Mutating a nanobody against ClpS

The target was the ATP-dependent Clp protease adapter protein ClpS.

Target sequence: MSKKNDWLDFDQLAEDKVRDALKPPSMYKVMLMNDDYTPMEFVIDVLQKFFSYDVERATQLMLTVHYRGKAICGIFTAEVAETKVAMVNEYARENEHPLLCTLEKA

Starting nanobody, numbered sequentially along the chain: EVQLVESGGGLVQAGGSLRLSCAASGFTLSNGFMGWYRQAPGKQRVVVASIFGSGVKYYPDSVKGRFTISRDNAKNTVYLQMNSLKPEDTAVYYCAKLERLGSDPDHWGQGTQVTVSS

This is the structural model for those sequences.
């Protein structure tokens, strides 16, 4: 599992610093995929709960999933991305929705 | 029972404007996810605007800057203001209630014809 600080928006951390800038970790896109069954409000809830978006940004990302097939929810190191994917998928299944969260190397 | 009734369609010259209305009943609009769709002859229905309970709005590039969706929660009515109309905007316009990803909306109005002459 990734370190707890790796969930931060990496654009704000890309000004790099020092030693970490010398050996940047591989980064992964965490994505939500469209389906025909998951309620739109549930997708907004996921985006707020696991990715810390406010309601306006979460709604915009949900619409990107709905109209464009998928949306990038964030970009993280491998361990953080894997943890986000696992938590989102487990939450969706506990709530009986087929929503799929995936990752892809950035 | 959810009912959606569109009005305001008609014939307009290119460059003109129309305002469509969608009177909703059977649910509270302030909590609803609503969209306007259009269907040109021989084509599928496509979204042209959406509005959500938070007030967040969506427009595809083909109409962005020309169309504006809005709602009046006291009247339980959604509007589509269409400006700078083009002949390619000619279609039947439908109001719809959105609930789930990917699916066609659960409820549609009857549609209102918009014809834009050159």
């Amino acid at each position: 599992m990734s370190k707890k600080n790796d969930w931060l928006d990496f654009d704000q951390l890309a000004e790099d610093k020092v030693r970490d800038a010398l050996k940047p970790p591989s980064m992964y896109k965490v994505m939500l995929m469209n389906d025909d069954y998951t309620p739109m409000e549930f997708v907004i809830d996921v985006l707020q709960k696991f990715f810390s978006y406010d309601v306006e940004r979460a709604t915009q990302l949900m619409l990107t999933v709905h109209y464009r097939g998928k949306a990038i929810c964030g970009i993280f190191t491998a361990e953080v991305a894997e943890t986000k994917v696992a938590m989102v998928n487990e939450y969706a299944r506990e709530n009986e929705h087929p929503l799929l969260c995936t990752l892809e190397k950035a | 029972e959810v009912q959606l009734v569109e009005s305001g369609g008609g014939l307009v010259q290119a460059g003109g404007s129309l305002r469509l209305s969608c009177a909703a009943s059977g649910f509270t609009l302030s909590n609803g996810f609503m969209g306007w769709y259009r269907q040109a002859p021989g084509k599928q229905r496509v979204v042209v605007a959406s509005i959500f309970g938070s007030g967040v709005k969506y427009y595809p590039d083909s109409v962005k800057g020309r169309f504006t969706i809005s709602r009046d929660n006291a009247k339980n009515t959604v509007y589509l203001q269409m400006n700078s109309l083009k002949p390619e905007d000619t279609a039947v316009y439908y109001c719809a209630k959105l609930e789930r990803l990917g699916s066609d909306p659960d409820h549609w109005g009857q549609g209102t014809q918009v014809t834009v002459s050159s």

All structures and changes in binding described here were computed, not measured in the lab.

Variant 1. V56S, in CDR2, lowered predicted affinity relative to the starting design, which was the first template, or running best. Val56 had rested against the target's helical residues Glu56 and Thr59, whereas serine reached only Thr59. The smaller, polar side chain probably covered this surface less well, and the mutation was dropped.

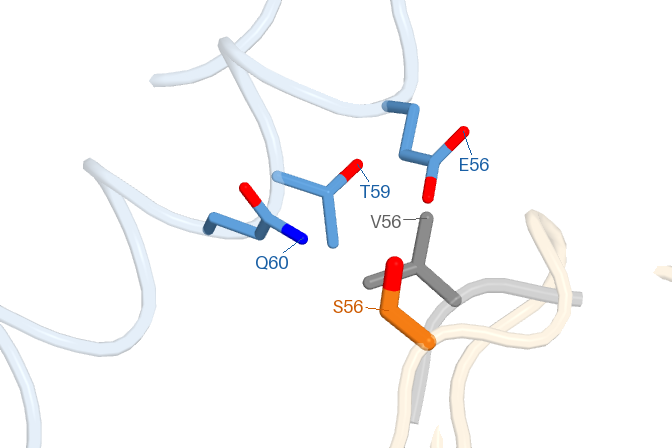
V56S is shown near target Glu56, Thr59 and Gln60, with the old side chain gray, the new one orange and the target's residues blue. Here and below, any dashes link polar atoms that lie close in one sampled model; only those that persist from model to model count as bonds in the text.

Variant 2. With R100E/L101F in CDR3, predicted binding was weaker. Leu101 had occupied a pocket lined by target residues including Asn34, Thr38, Val43, Met62 and Val65. Phe101 lay instead against target Tyr37 and Pro39, former partners of Arg100, while Glu100 made a backbone hydrogen bond to target Met40. The loop appeared to have slipped out of register, though neither mutation could be blamed alone. The template was unchanged.

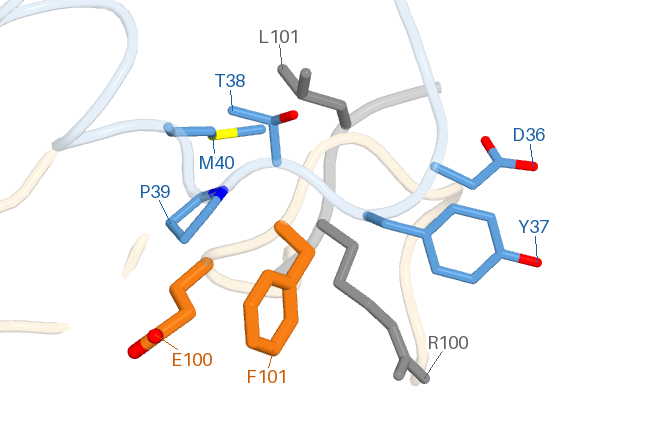
R100E/L101F is shown beside target Asp36 through Met40, with the old binder laid onto the new pose.

Variant 3. S103G, in CDR3, increased predicted affinity and became the template. The serine side chain had hydrogen-bonded to the backbone of target Asp36; glycine bonded to that residue through its own backbone. Nearby, the backbone hydrogen bond to target His66 passed from binder Gly102 to Leu101, and binder Phe52 gained contact with target Met40. Glycine's conformational freedom may have let the loop settle more comfortably.

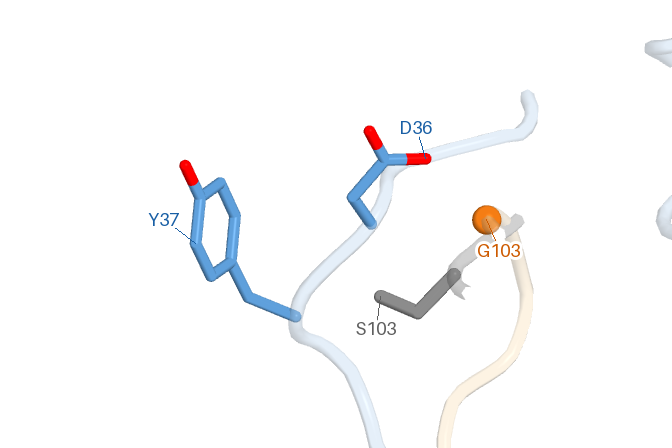
S103G is shown with target Asp36 and Tyr37.

Variant 4. S50V/L101W was strongly disfavored by the calculation and was discarded. In CDR2, valine lost the hydrogen bond from Ser50 to target Tyr67. Trp101 stayed in the pocket, reached further to target Leu32, Met33 and Leu99, and hydrogen-bonded to Asn34 and Asp35. A longer set of contacts need not mean a better fit: the bulky ring may have crowded the pocket, the lost serine bond may have mattered, or both.

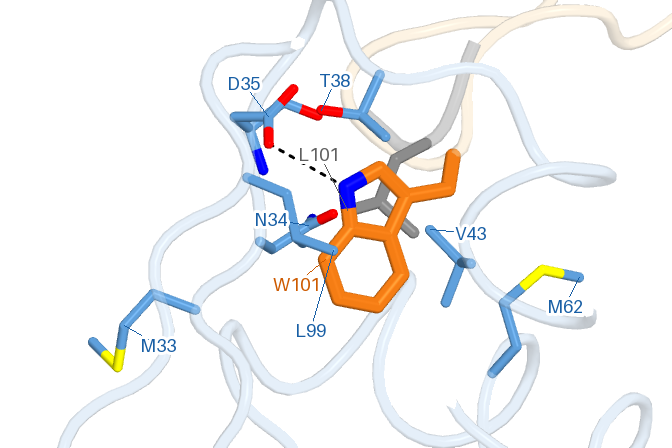
L101W is shown among target Met33, Asn34, Asp35, Thr38, Val43, Met62 and Leu99.

Variant 5. Predicted affinity decreased sharply with F33R, in CDR1. Phe33 had lain against target Met40, Glu41 and Ile44. Arginine kept the first two and formed a salt bridge with Glu41, but lost Ile44. The ion pair apparently did not repay the cost of bringing a charge onto a largely nonpolar patch, and the template kept phenylalanine.

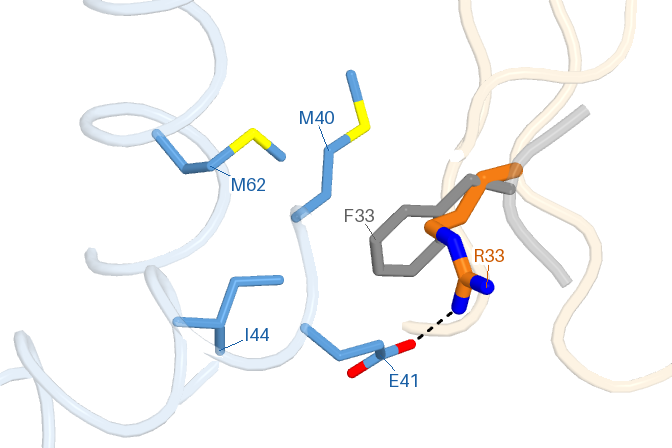
F33R is shown with target Met40, Glu41, Ile44 and Met62.

Variant 6. The G53I/G102R variant was expected to be a much weaker binder and was set aside. In the template, Gly53 of CDR2 had no lasting contact, while the backbone of Gly102 hydrogen-bonded to target Asn34 and Asp35. The variant could not be placed reliably on ClpS, so its contacts were unknown. One possibility was that the close approach at binder position 102 left no room for arginine.

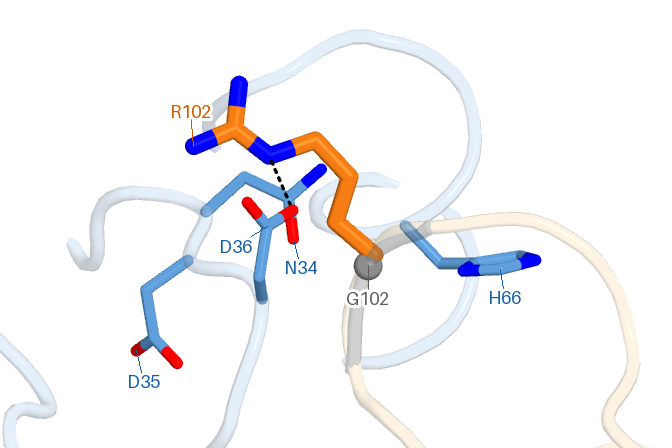
G102R is shown with target Asn34, Asp35, Asp36 and His66.

Variant 7. F33L/L101V left predicted affinity about the same, and the template stood. Leu33 held on to target Met40 and exchanged Glu41 and Ile44 for Leu63, while binder Phe52 took over the abandoned partners. Val101 still met target Thr38, Val43 and Val65 and kept the backbone bond to Thr38, although it no longer reached Met62. The interface seemed able to rearrange around this pair of smaller hydrophobic residues.

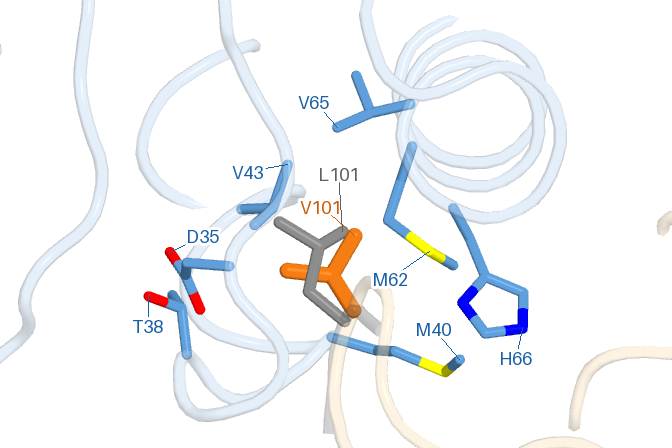
L101V is shown among target Asp35, Thr38, Met40, Val43, Met62, Val65 and His66.

Variant 8. Predicted binding was stronger with S54A/G55D, in CDR2, and both mutations joined S103G in the template. Ser54 had touched target Val55 and hydrogen-bonded to Thr59, but alanine did neither. Binder position 55 had no persistent contact as either glycine or aspartate. The contacts therefore did not explain the gain, which might have come from a change in the loop's preferred shape.

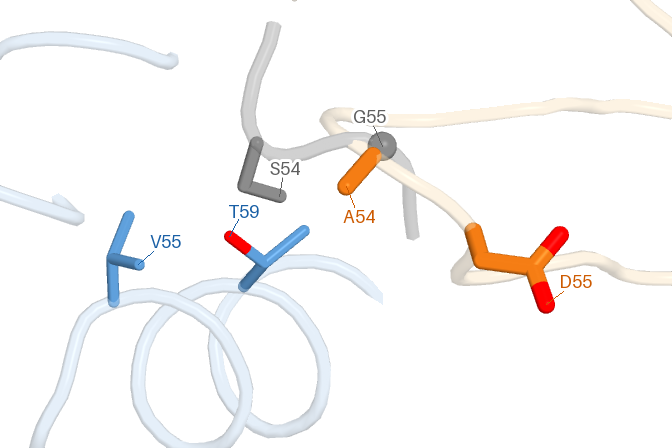
S54A/G55D is shown near target Val55 and Thr59.

Variant 9. F33H made no appreciable difference to predicted binding and was not adopted. Histidine stayed against target Met40 and Glu41, lost Ile44 and added a hydrogen bond to Glu41. Elsewhere, binder Phe52 picked up target Tyr67, and binder Tyr58 picked up target Leu63. Since arginine had also lost Ile44, its penalty more likely reflected its charge or shape than that loss alone.

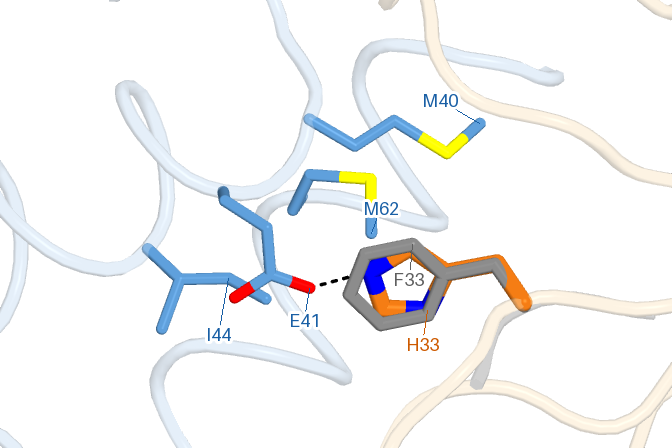
F33H is shown with target Met40, Glu41, Ile44 and Met62.

Variant 10. For Y58R/L98H/R100E, spanning CDR2 and CDR3, predicted affinity was far lower. Arg58 and Glu100 kept their predecessors' contacts with target Tyr67 and Tyr37, respectively. His98 retained target Met40 but lost His66, and binder Phe33 and Phe52 changed partners. Added polarity beside Met40 or the altered charges could have been responsible, but the effects could not be separated. None of these mutations was kept.

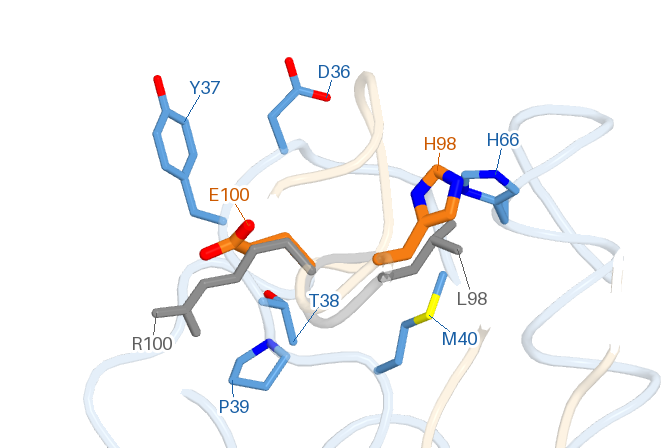
L98H/R100E is shown with target Asp36 through Met40 and His66.

Variant 11. S50R, in CDR2, greatly decreased predicted affinity. Serine had simply hydrogen-bonded to target Tyr67; arginine bonded to and pressed against both His66 and Tyr67, while binder Leu98 lost its contact with His66. This single mutation suggested that a long, charged residue fitted poorly here despite its extra interactions. Ser50 stayed in the template.

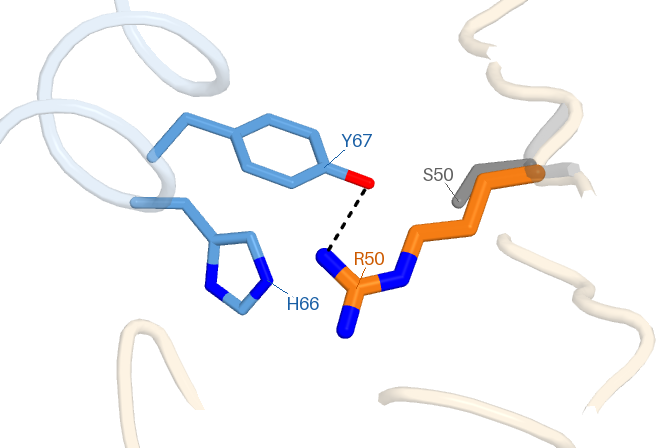
S50R is shown beside target His66 and Tyr67.

Variant 12. The calculation heavily disfavored F33R/Y58I/E99I, which altered all three CDRs, and it was rejected. In the template, Phe33 covered the patch around target Met40, Tyr58 leaned on target Tyr67, and Glu99 bonded backbone to backbone with Met40. No dependable arrangement emerged for the variant. F33R had been costly alone and plausibly contributed again, leaving the other mutations' roles unresolved.

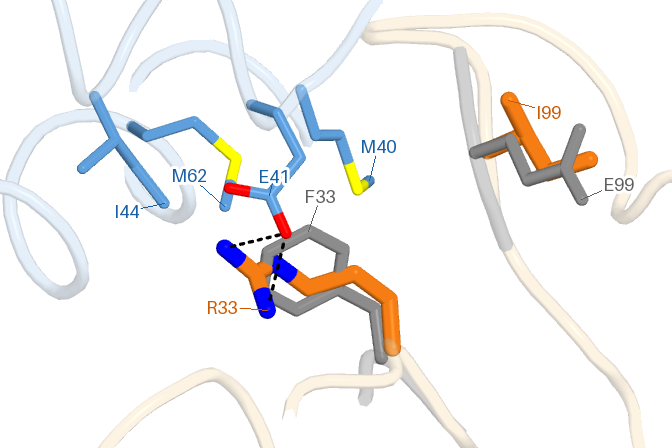
F33R/E99I is shown with target Met40, Glu41, Ile44 and Met62.

Variant 13. Predicted binding was also far weaker for S50F/E99I/G102Y, so the template remained. The modelled complex was too uncertain to show what became of the hydrogen bonds from Ser50 to target Tyr67, from Glu99 to target Met40, and from Gly102 to target Asn34 and Asp35. Crowding by the new rings was a reasonable guess, consistent with the earlier enlargements at binder positions 50 and 102.

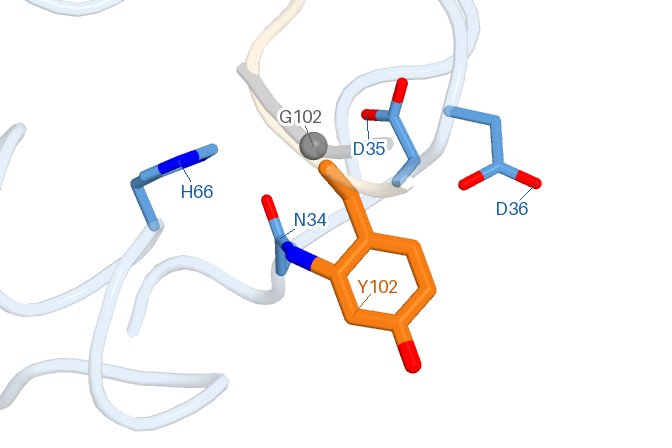
G102Y is shown with target Asn34, Asp35, Asp36 and His66.

Variant 14. G32A, in CDR1, was neither favored nor disfavored by the calculation. Neither glycine nor alanine made a sustained contact with ClpS, so the added methyl group presumably had little to help or hinder. The template kept glycine.

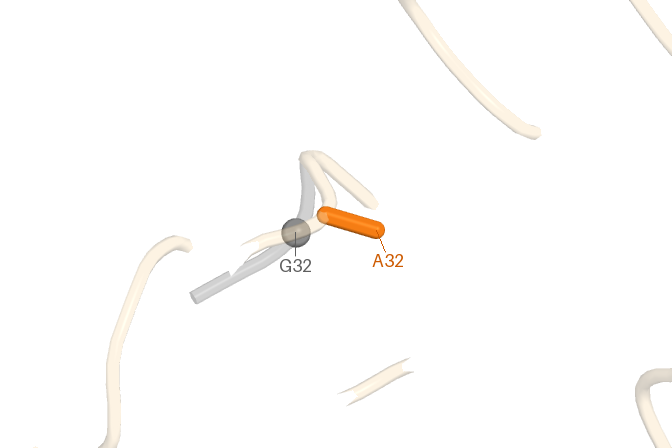
G32A is shown with no target residue close enough to be drawn.

Variant 15. V56L/L98F/R100T decreased predicted affinity and was not carried forward. In CDR2, Leu56 kept target Thr59 and Gln60 but traded Glu56 for Leu63. In CDR3, Phe98 met target Met40 and His66 as leucine had, and Thr100 kept target Tyr37 while adding a hydrogen bond to the Asp36 backbone. These contacts offered no clear explanation, though extra bulk or the lost positive charge may have counted.

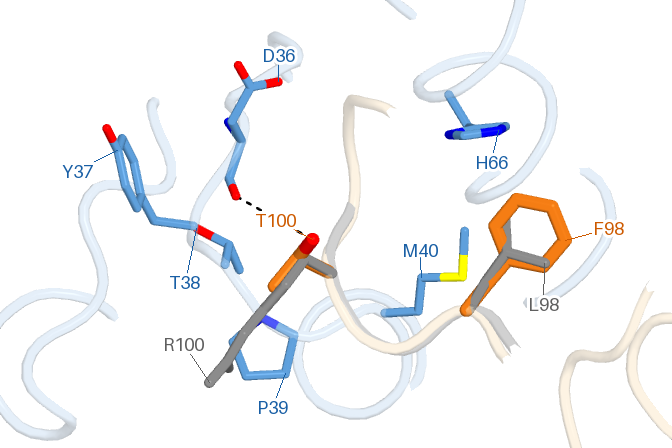
L98F/R100T is shown with target Asp36 through Met40 and His66.

Variant 16. With F52G/G53L/R100K, predicted affinity was higher, and this variant became the template. Phe52 had contacted target Met40, Thr59, Met62 and Leu63, whereas glycine only grazed Thr59. Next door, Leu53 reached target Ile44, Val55 and Thr59 from a previously idle position. Binder Phe33 shifted from target Glu41 and Ile44 to Met62, binder Ala54 met target Glu56, and Lys100 preserved the contact with target Tyr37. Moving the hydrophobic side chain one step along CDR2 may have suited the target's helices better, although no mutation was tested separately.

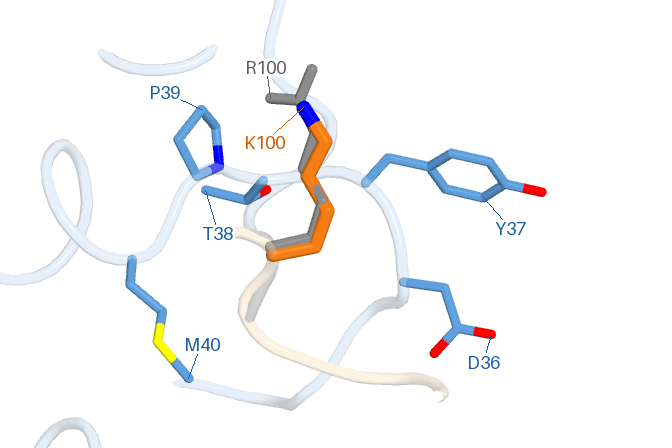
R100K is shown beside target Asp36 through Met40.

Variant 17. The Y58V/L101D variant was expected to be a far weaker binder and did not replace the template. Tyr58 had rested on target Tyr67, and Leu101 had filled the pocket, but the variant's position on ClpS was too uncertain to assign new contacts. Burying a carboxylate among target Val43, Met62 and Val65 would probably be costly, and removing the aromatic ring at binder position 58 may have added to the penalty.

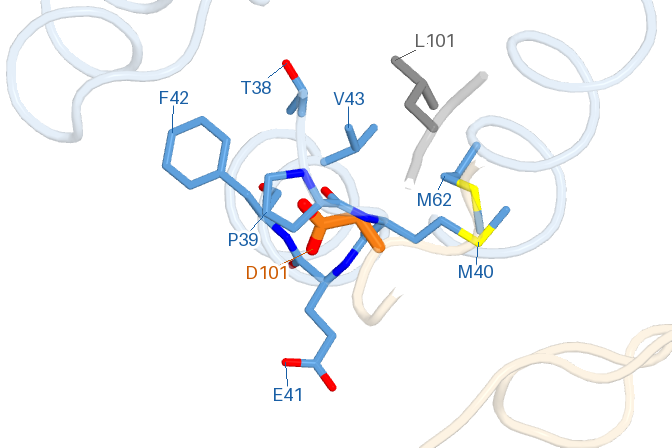
L101D is shown near target Thr38 through Val43 and Met62, with the variant laid onto the earlier design's pose.

The best design overall was variant 16, carrying F52G/G53L/S54A/G55D/R100K/S103G. Its predicted binding was much stronger than that of the starting nanobody, and its interface was modelled with confidence.

Final sequence: EVQLVESGGGLVQAGGSLRLSCAASGFTLSNGFMGWYRQAPGKQRVVVASIGLADVKYYPDSVKGRFTISRDNAKNTVYLQMNSLKPEDTAVYYCAKLEKLGGDPDHWGQGTQVTVSS

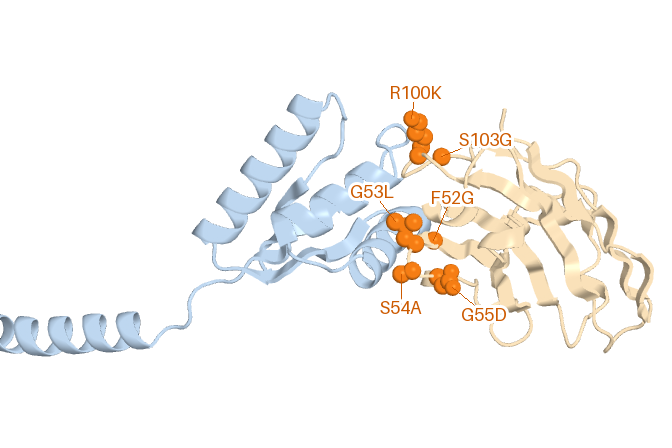
The whole final complex is shown with the target pale blue, the binder pale orange and the side chains that differ from the start as orange spheres.

Taken together, the predictions favored a CDR3 that placed an aliphatic residue at position 101 in the target pocket around Val43, Met62 and Val65. Leucine served, and valine was tolerated alongside F33L. Around this anchor, the backbone of binder residues 99 and 101 to 103 hydrogen-bonded to target Asn34, Asp35, Asp36, Thr38, Met40 and His66, with glycine retained at 102 and favored over serine at 103. The leading designs also kept Leu98 against target Met40 and arginine or lysine at 100 against target Tyr37.

On the target's helices, the predictions favored mostly hydrophobic cover: an uncharged residue such as phenylalanine at binder position 33, valine over serine at 56, and leucine at 53 in combination with Gly52 and Lys100. Ala54 and Asp55 were favored as a pair, for unclear reasons. Target Tyr67 was held by the binder's framework Val47, Tyr58 and a small, hydrogen-bonding Ser50.

The clearest things to avoid in the binder were arginine at 33 or 50, each strongly disfavored alone despite new polar interactions. Phenylalanine, tryptophan or aspartate at 101, large residues at 102, replacement of Tyr58 and loss of the positive charge at 100 were also disfavored, but only in company with other mutations, so those warnings were less certain.